The binder covered a largely helical face of a bacterial Smr domain-containing protein, together with the start of its chain and some neighbouring loop residues. Aromatic side chains lay there among charged and polar ones.

Target sequence: METLDLHGVRHSQVDEKIRCFLNFVDLPCEIVTGNSSEMKTIARKIIKEYNWFCHERDSYNHGTLIVTEDKI

The binder was a nanobody (VHH) of 125 residues, numbered here sequentially along the chain rather than by an antibody convention.

Starting sequence: QVQLVESGGGVVQTGDSLMLSCTVSGHHSSPYNVGWFRQTPRKQREFVAAIDYINGLTIYGNSVKGRFTVSRDNAKNMVYLRMNSLKPEDTAVYFCAVAFRYKDSSGELVLEEYWGQGTQVTVSS

Structure prediction before any mutation:
């Protein structure tokens, strides 16, 4: 499972980095957003544009999204 | 029509470095992201690295993080993959690819991809 780590990525640059990742990697994949609600909002918006789904990896660490082709 | 040509492949020893080049040519008005992939006869294509056009930010596959570096020379329309600390398991045909994304007339996102012919990298023990 490939992982995109957004730690340290400027807010203005994160949109294109997510798109670059999603254009090339197989699903499922991971996007590490950290606890930033704004980063999560950007990531969820882009994932929805691709007609894909996401969920947080676990209930106590909300900093990683799992991207899937189908709703789980 | 977009065309991609990989070069720089060859036979090297374990621990060596090698740099691959990808020349992107042809007419396309949109910016493009470039990805590197590799393929062995027994496995599905594996993602290696990518570089975005707008910001030049890089993405690496889990198996190559810390060893490989992707870079871009926009003046030459070239993308490079520098491979350090090569291992026998890095032996593969390496491909570059470009991806364009746009919305069609119905508003649906379309992903259009173009692939090179590949260049062989062989890492001896």

In the starting complex, the nanobody's framework and all three complementarity-determining regions (CDRs) met the target. Binder F37, F47, A50 and A99 gathered around target F24, while CDR2 lay along the helix bearing target Q13, E16, K17 and C20. All structures and binding effects described here were computed, and none was measured. Each variant was compared with the parent sequence, meaning the best design obtained up to that point.

## Variant 1: A97→L

Binder A97, at the base of CDR3, only grazed target F24. Replacing it with leucine left predicted affinity essentially unchanged, and alanine was retained. L97 packed against F24 and binder R101 gained a hydrogen bond to the backbone of target L22, but binder A99 lost contact with target N23. The gains and the loss may have cancelled.

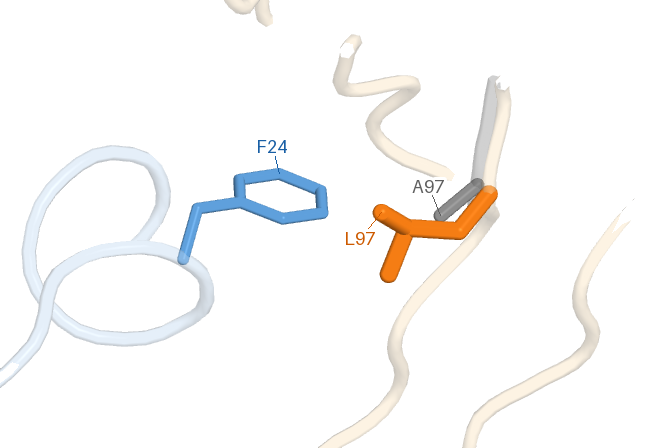
A97→L beside target F24, with the old side chain in gray, the new one in orange and the target in blue. Each close-up shows one of several predicted models, with close polar atoms joined by dashes; the text follows the consensus of the predictions, so the two can differ.

## Variant 2: R101→Y

In CDR3, R101 formed a salt bridge with target E16 but also lay against the like-charged target R19. The tyrosine variant came out level in the prediction and was not adopted. Y101 hydrogen-bonded to E16 and packed on E16 and R19, while binder K103 gained a salt bridge with target E49. Giving up an attraction together with a repulsion was probably an even trade.

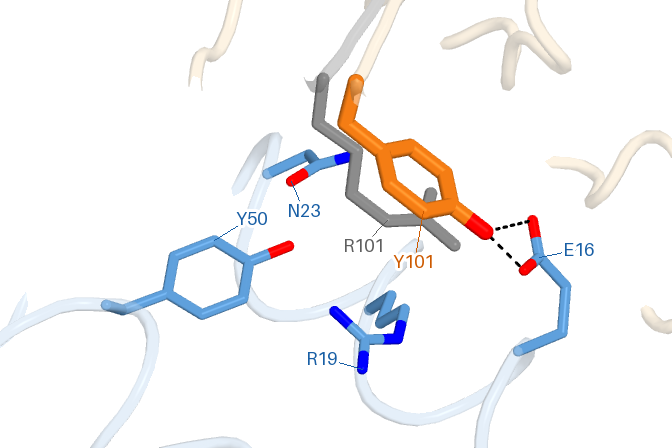
R101→Y with target E16, R19, N23 and Y50.

## Variant 3: D52→N and E108→D

D52 in CDR2 rested against target E16 and C20, whereas E108 in CDR3 scarcely reached target N51. With both replaced, predicted affinity was far lower. N52 hydrogen-bonded to E16 but left C20, and D108 made no steady contact. Binder N33 and I54 also lost their contacts with E16, and binder F47 drew away from target E2. These scattered losses suggested a shifted interface, although neither replacement could be singled out.

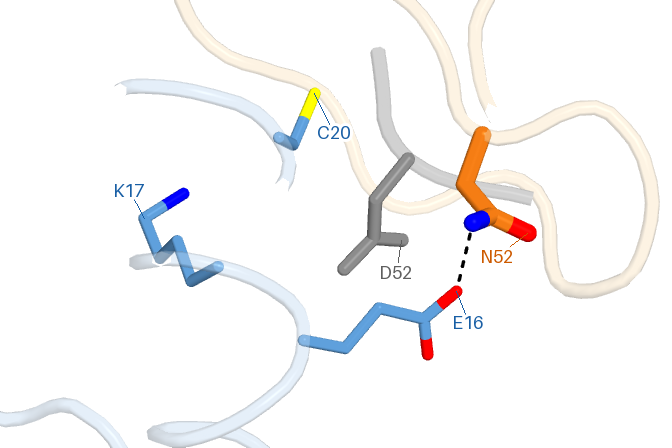
D52→N with target E16, K17 and C20.

## Variant 4: I59→F

The CDR2 residue I59 sat among target L4, K17, C20 and F21. Phenylalanine here produced a much poorer predicted binder, which could not be placed on the target with confidence. A rigid ring was probably too large for a mostly hydrophobic recess that isoleucine already filled.

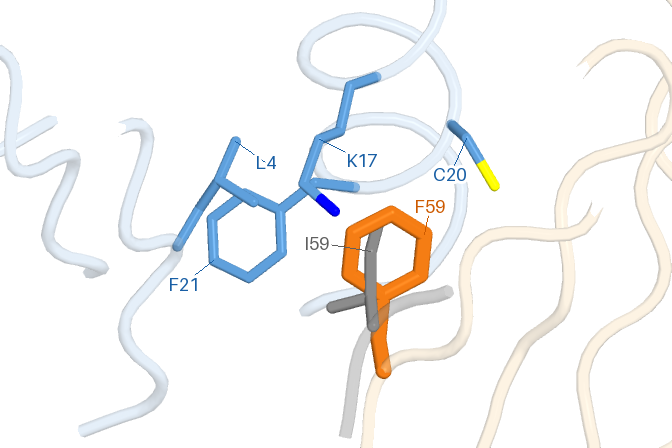
I59→F with target L4, K17, C20 and F21.

## Variant 5: G35→N

G35 in CDR1 lay at the margin of contact with target F24. Its replacement by asparagine was expected to reduce affinity sharply, and no reliable binding arrangement emerged. Because glycine has no side chain, it may have left room that F24 needed, and a polar amide would have been a poor neighbour for that ring.

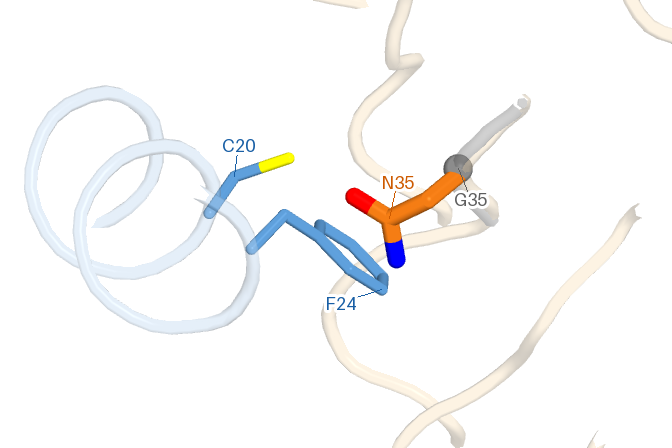
G35→N, laid onto the pose of the earlier design, with target C20 and F24.

## Variant 6: N33→W

Also in CDR1, N33 hydrogen-bonded to target E16 and packed against target C20 and F24. The tryptophan variant came out far behind in the prediction, with its position on the target uncertain. Although an indole can pair well with phenylalanine, this central site probably lacked the space for one.

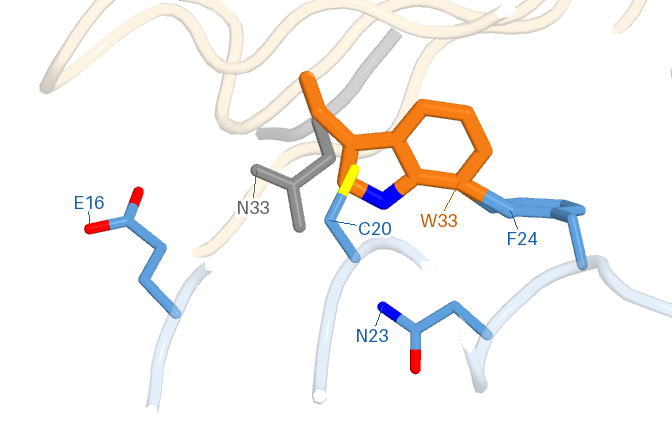
N33→W with target E16, C20, N23 and F24.

## Variant 7: L57→D and R101→Y

L57 in CDR2 lay across target Q13 and K17, and R101 still bridged to target E16 beside R19. Predicted affinity was much lower for the double replacement, and the complex could not be modelled confidently. Since R101→Y alone had been neutral in the same parent sequence, L57→D was the likelier cause. Leucine presumably covered the hydrocarbon parts of Q13 and K17, which a short carboxylate could not do despite the nearby positive charge.

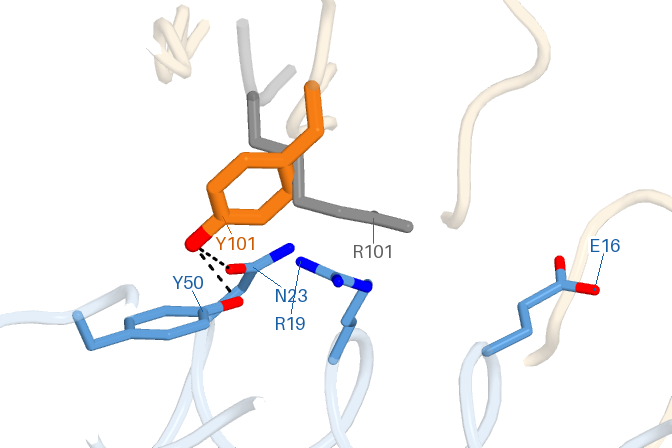
R101→Y with target E16, R19, N23 and Y50.

## Variant 8: N33→D

Position 33 was changed again, this time exchanging the amide that bonded to target E16 and touched C20 and F24 for a carboxylate of similar size. The variant was a better predicted binder and became the parent sequence. D33 kept the packing on C20 and F24 but lost the hydrogen bond, and binder D52 now lay close to the like-charged E16. The retained shape probably let aspartate fit where tryptophan had not, but the contacts did not explain the gain.

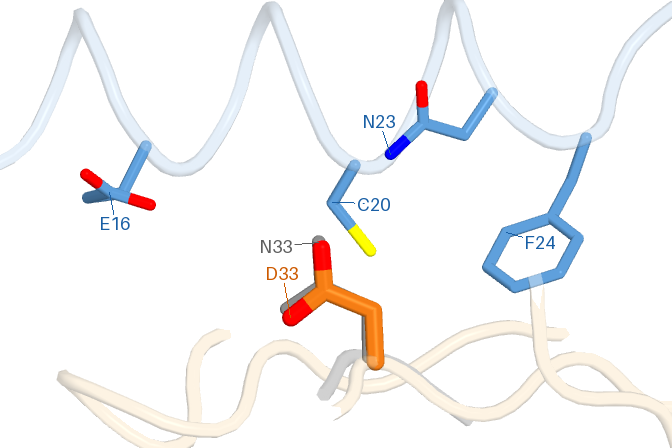
N33→D with target E16, C20, N23 and F24.

## Variant 9: N55→Y

N55, in the CDR2 loop, touched only target Q13. Tyrosine at this position was expected to enhance affinity, and it was carried forward alongside D33. Y55 packed against both Q13 and E16. Its broad ring likely covered more of the helix surface, with the hydroxyl suiting the polar surroundings.

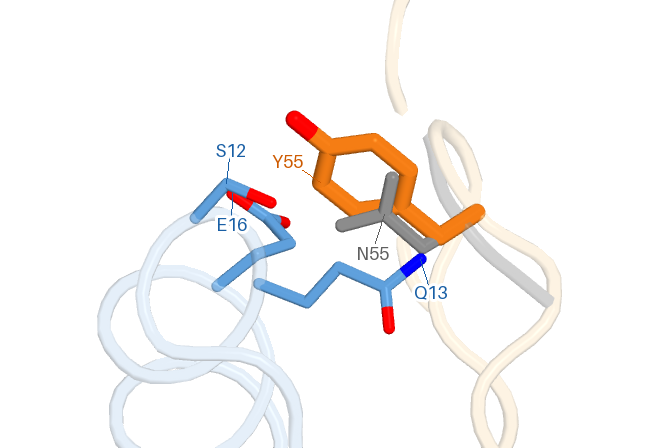
N55→Y with target S12, Q13 and E16.

## Variant 10: Y55→R and K103→N

Binder Y55 spanned target Q13 and E16, while K103 in CDR3 only brushed target E49. Replacing both gave lower predicted affinity, so the parent sequence stood. R55 packed on E16 without forming a salt bridge and no longer touched Q13. N103 had no steady contact, and binder R101 gained one with target N23. Loss of the aromatic cover was a plausible cause, though the replacements were not tested separately.

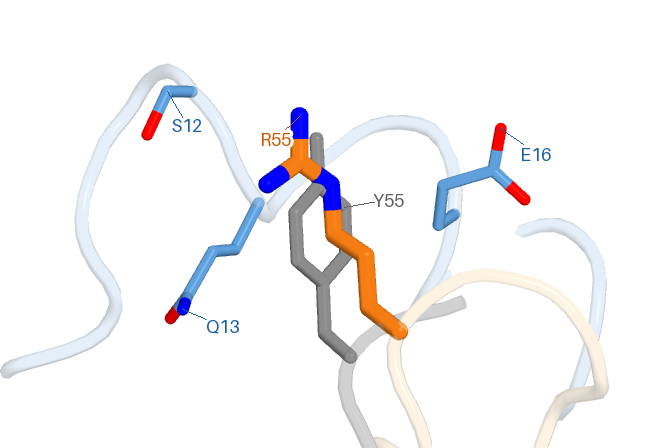
Y55→R with target S12, Q13 and E16.

## Variant 11: L111→T

L111 in CDR3 leaned on target N23 and Y50. Threonine made no appreciable difference to predicted affinity, and leucine stayed. The shorter T111 lost Y50 and barely reached N23, which suggested that this hydrophobic packing contributed little.

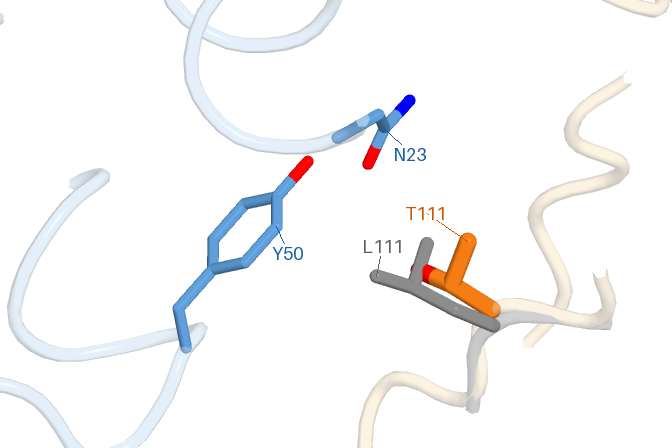
L111→T with target N23 and Y50.

## Variant 12: R101→T and E113→K

Both replacements fell in CDR3, where R101 lay between the attraction of target E16 and the repulsion of target R19, and E113 just grazed target N23. This variant came out ahead in the prediction, and both were taken into the parent sequence. T101 gave up E16 and R19, only skimming target N23 and Y50. K113 hydrogen-bonded to the N23 backbone and packed on target F24. Lysine can donate a hydrogen bond to a backbone carbonyl, as glutamate normally cannot, but relief of the repulsion from R19 may also have helped, and the credit could not be divided.

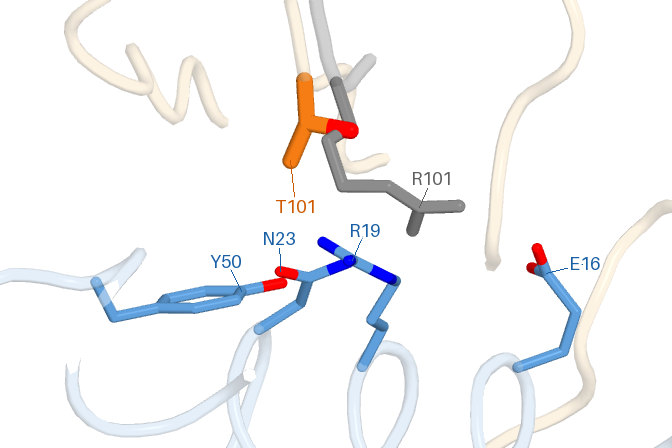
R101→T with target E16, R19, N23 and Y50.

## Variant 13: K103→E

In the new parent sequence, binder K103 packed against target E49 and formed a salt bridge with it. Reversing the charge left predicted affinity about the same, and the replacement was not kept. E103 made no steady contact with the target. The bridge was probably worth little, as is common for ion pairs exposed to water.

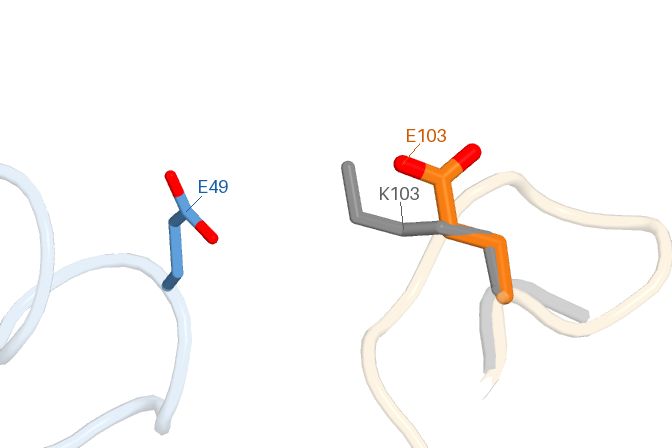
K103→E with target E49.

## Variant 14: A99→V and T101→Y

A99 in CDR3 fitted against target N23 and F24, and T101 lightly touched target N23 and Y50. Enlarging both yielded a poorer predicted binder, which was set aside. V99 kept the same partners, Y101 hydrogen-bonded to target E16, and binder Y55 bonded to the backbone of target S12. Meanwhile, binder L111 moved from N23 to Y50, and binder K103 lost its packing on target E49. The added bulk at either position may have displaced CDR3.

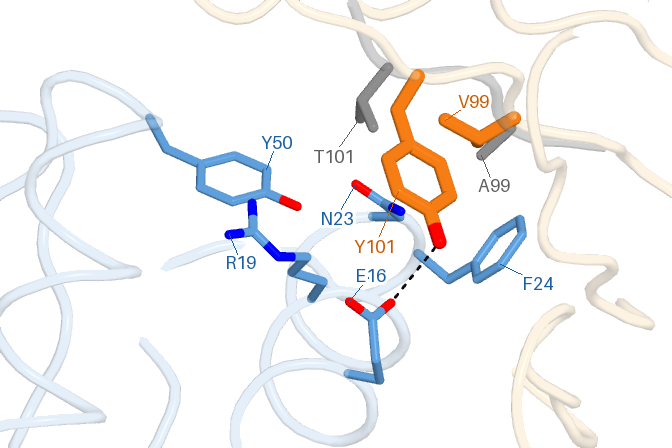
A99→V and T101→Y with target E16, R19, N23, F24 and Y50.

## Variant 15: K103→R

The lysine paired with target E49 was next exchanged for another positive residue. Predicted affinity was neither clearly higher nor lower, and lysine remained. R103 preserved the salt bridge without the accompanying packing. Together with the charge reversal, this suggested that position 103 had little influence.

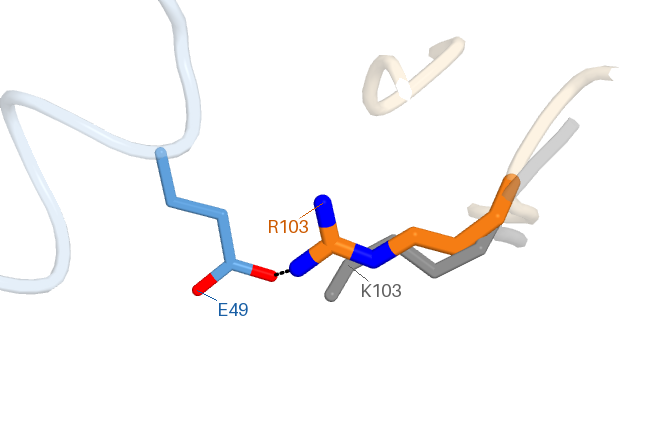
K103→R with target E49.

## Variant 16: L111→N

Binder L111 by now packed only on target N23. The asparagine variant was an equivalent predicted binder and did not displace the parent sequence. N111 kept that packing and hydrogen-bonded to both the side chain and the backbone of N23, while the backbone of binder T58 bonded to target K17. The new bonds may merely have replaced bonds to water.

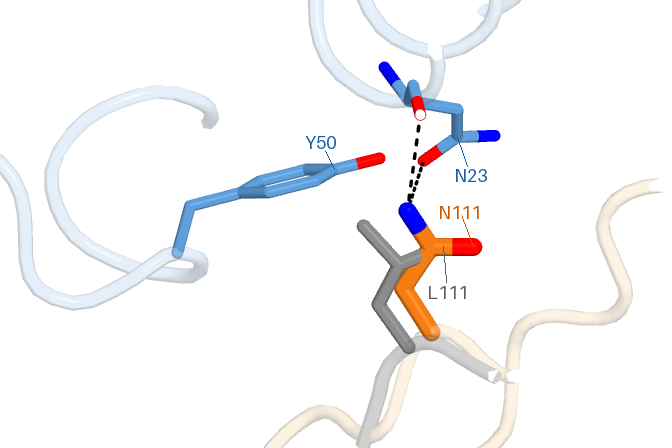
L111→N with target N23 and Y50.

## Variant 17: I51→L

I51 in CDR2 made only marginal contact with target C20. Its isomer leucine was expected to reduce affinity and was not retained. L51 was equally distant from C20, and binder Y55 gained a hydrogen bond to the backbone of target S12, so the contacts offered no explanation. The β-branched isoleucine may have supported CDR2 better from within the nanobody.

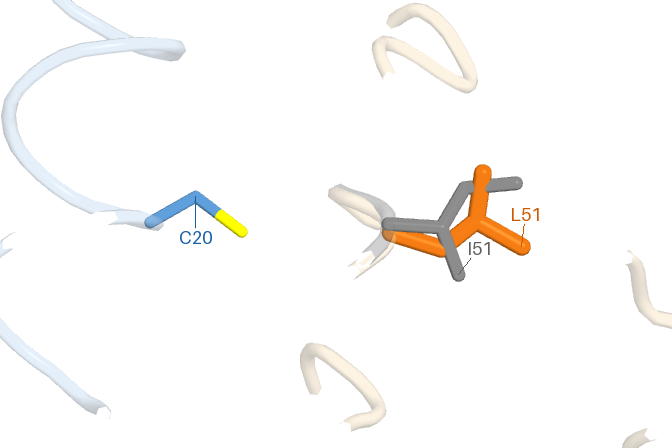
I51→L with target C20.

## Variant 18: D52→W and T101→D

Binder D52 packed on target C20 close to the like-charged E16, and T101 lay at the fringe of target N23 and Y50. The double replacement fell far behind in the prediction. W52 packed on E16 but left C20. D101 hydrogen-bonded to N23, while binder D33 lost the bond it had by then formed with that residue, and binder K103 lost its packing on target E49. Crowding by tryptophan and competition between the aspartates were both possible causes.

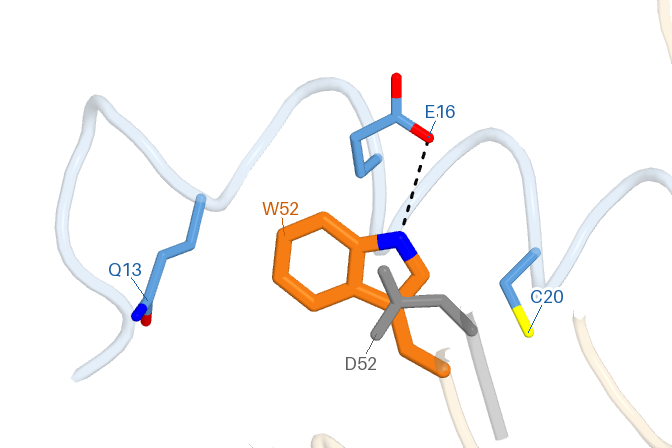
D52→W with target Q13, E16 and C20.

## Variant 19: T58→E

T58 in CDR2 hardly touched target K17. With glutamate in its place, predicted affinity was comparable, and the parent sequence was kept. E58 came no closer to forming a contact with K17, probably because it pointed away from the target while its neighbours L57 and I59 pointed towards it.

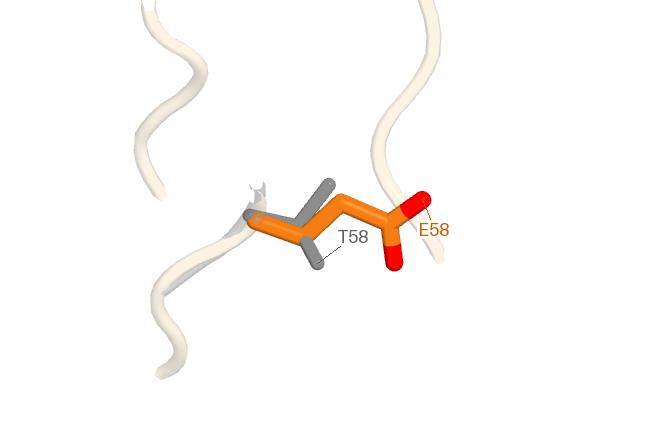
T58→E, with no target residue near enough to be drawn.

## The resulting design and the requirements of the target

The best design was variant 12, which carried N33→D, N55→Y, R101→T and E113→K. Its complex was modelled with confidence, and its predicted affinity was far higher than that of the starting nanobody.

Final sequence: QVQLVESGGGVVQTGDSLMLSCTVSGHHSSPYDVGWFRQTPRKQREFVAAIDYIYGLTIYGNSVKGRFTVSRDNAKNMVYLRMNSLKPEDTAVYFCAVAFTYKDSSGELVLEKYWGQGTQVTVSS

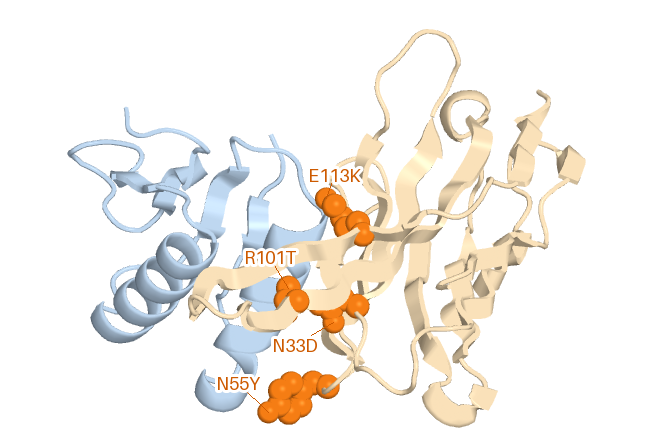
The whole final complex, with the target in pale blue, the binder in pale orange and the side chains that differ from the start as orange spheres.

The predictions favored a close fit around target C20 and F24. Binder F37 and F47 supplied aromatic contacts to F24, with the small A50 and A99 beside them, although only A99 among these was varied. Aspartate was preferred at binder position 33, glycine at 35 and isoleucine at 51 and 59. Tryptophan at 33, asparagine at 35 and phenylalanine at 59 carried large predicted penalties. Both variants that replaced D52 lost its contact with C20 and fared much worse, though each included a second replacement.

Along target Q13, E16 and K17, the predictions favored covering the surface, with tyrosine at binder position 55 and leucine at 57, over introducing a complementary charge. In CDR3 they favored a small residue at 101 combined with a lysine at 113 that reached target N23 and F24. Positions 58, 97, 103 and 111 tolerated the replacements tried singly, and new polar bonds at the periphery brought no predicted gain. Above all, the predictions argued against adding bulk at the centre of the interface or giving up hydrophobic cover on the helix for the prospect of a salt bridge.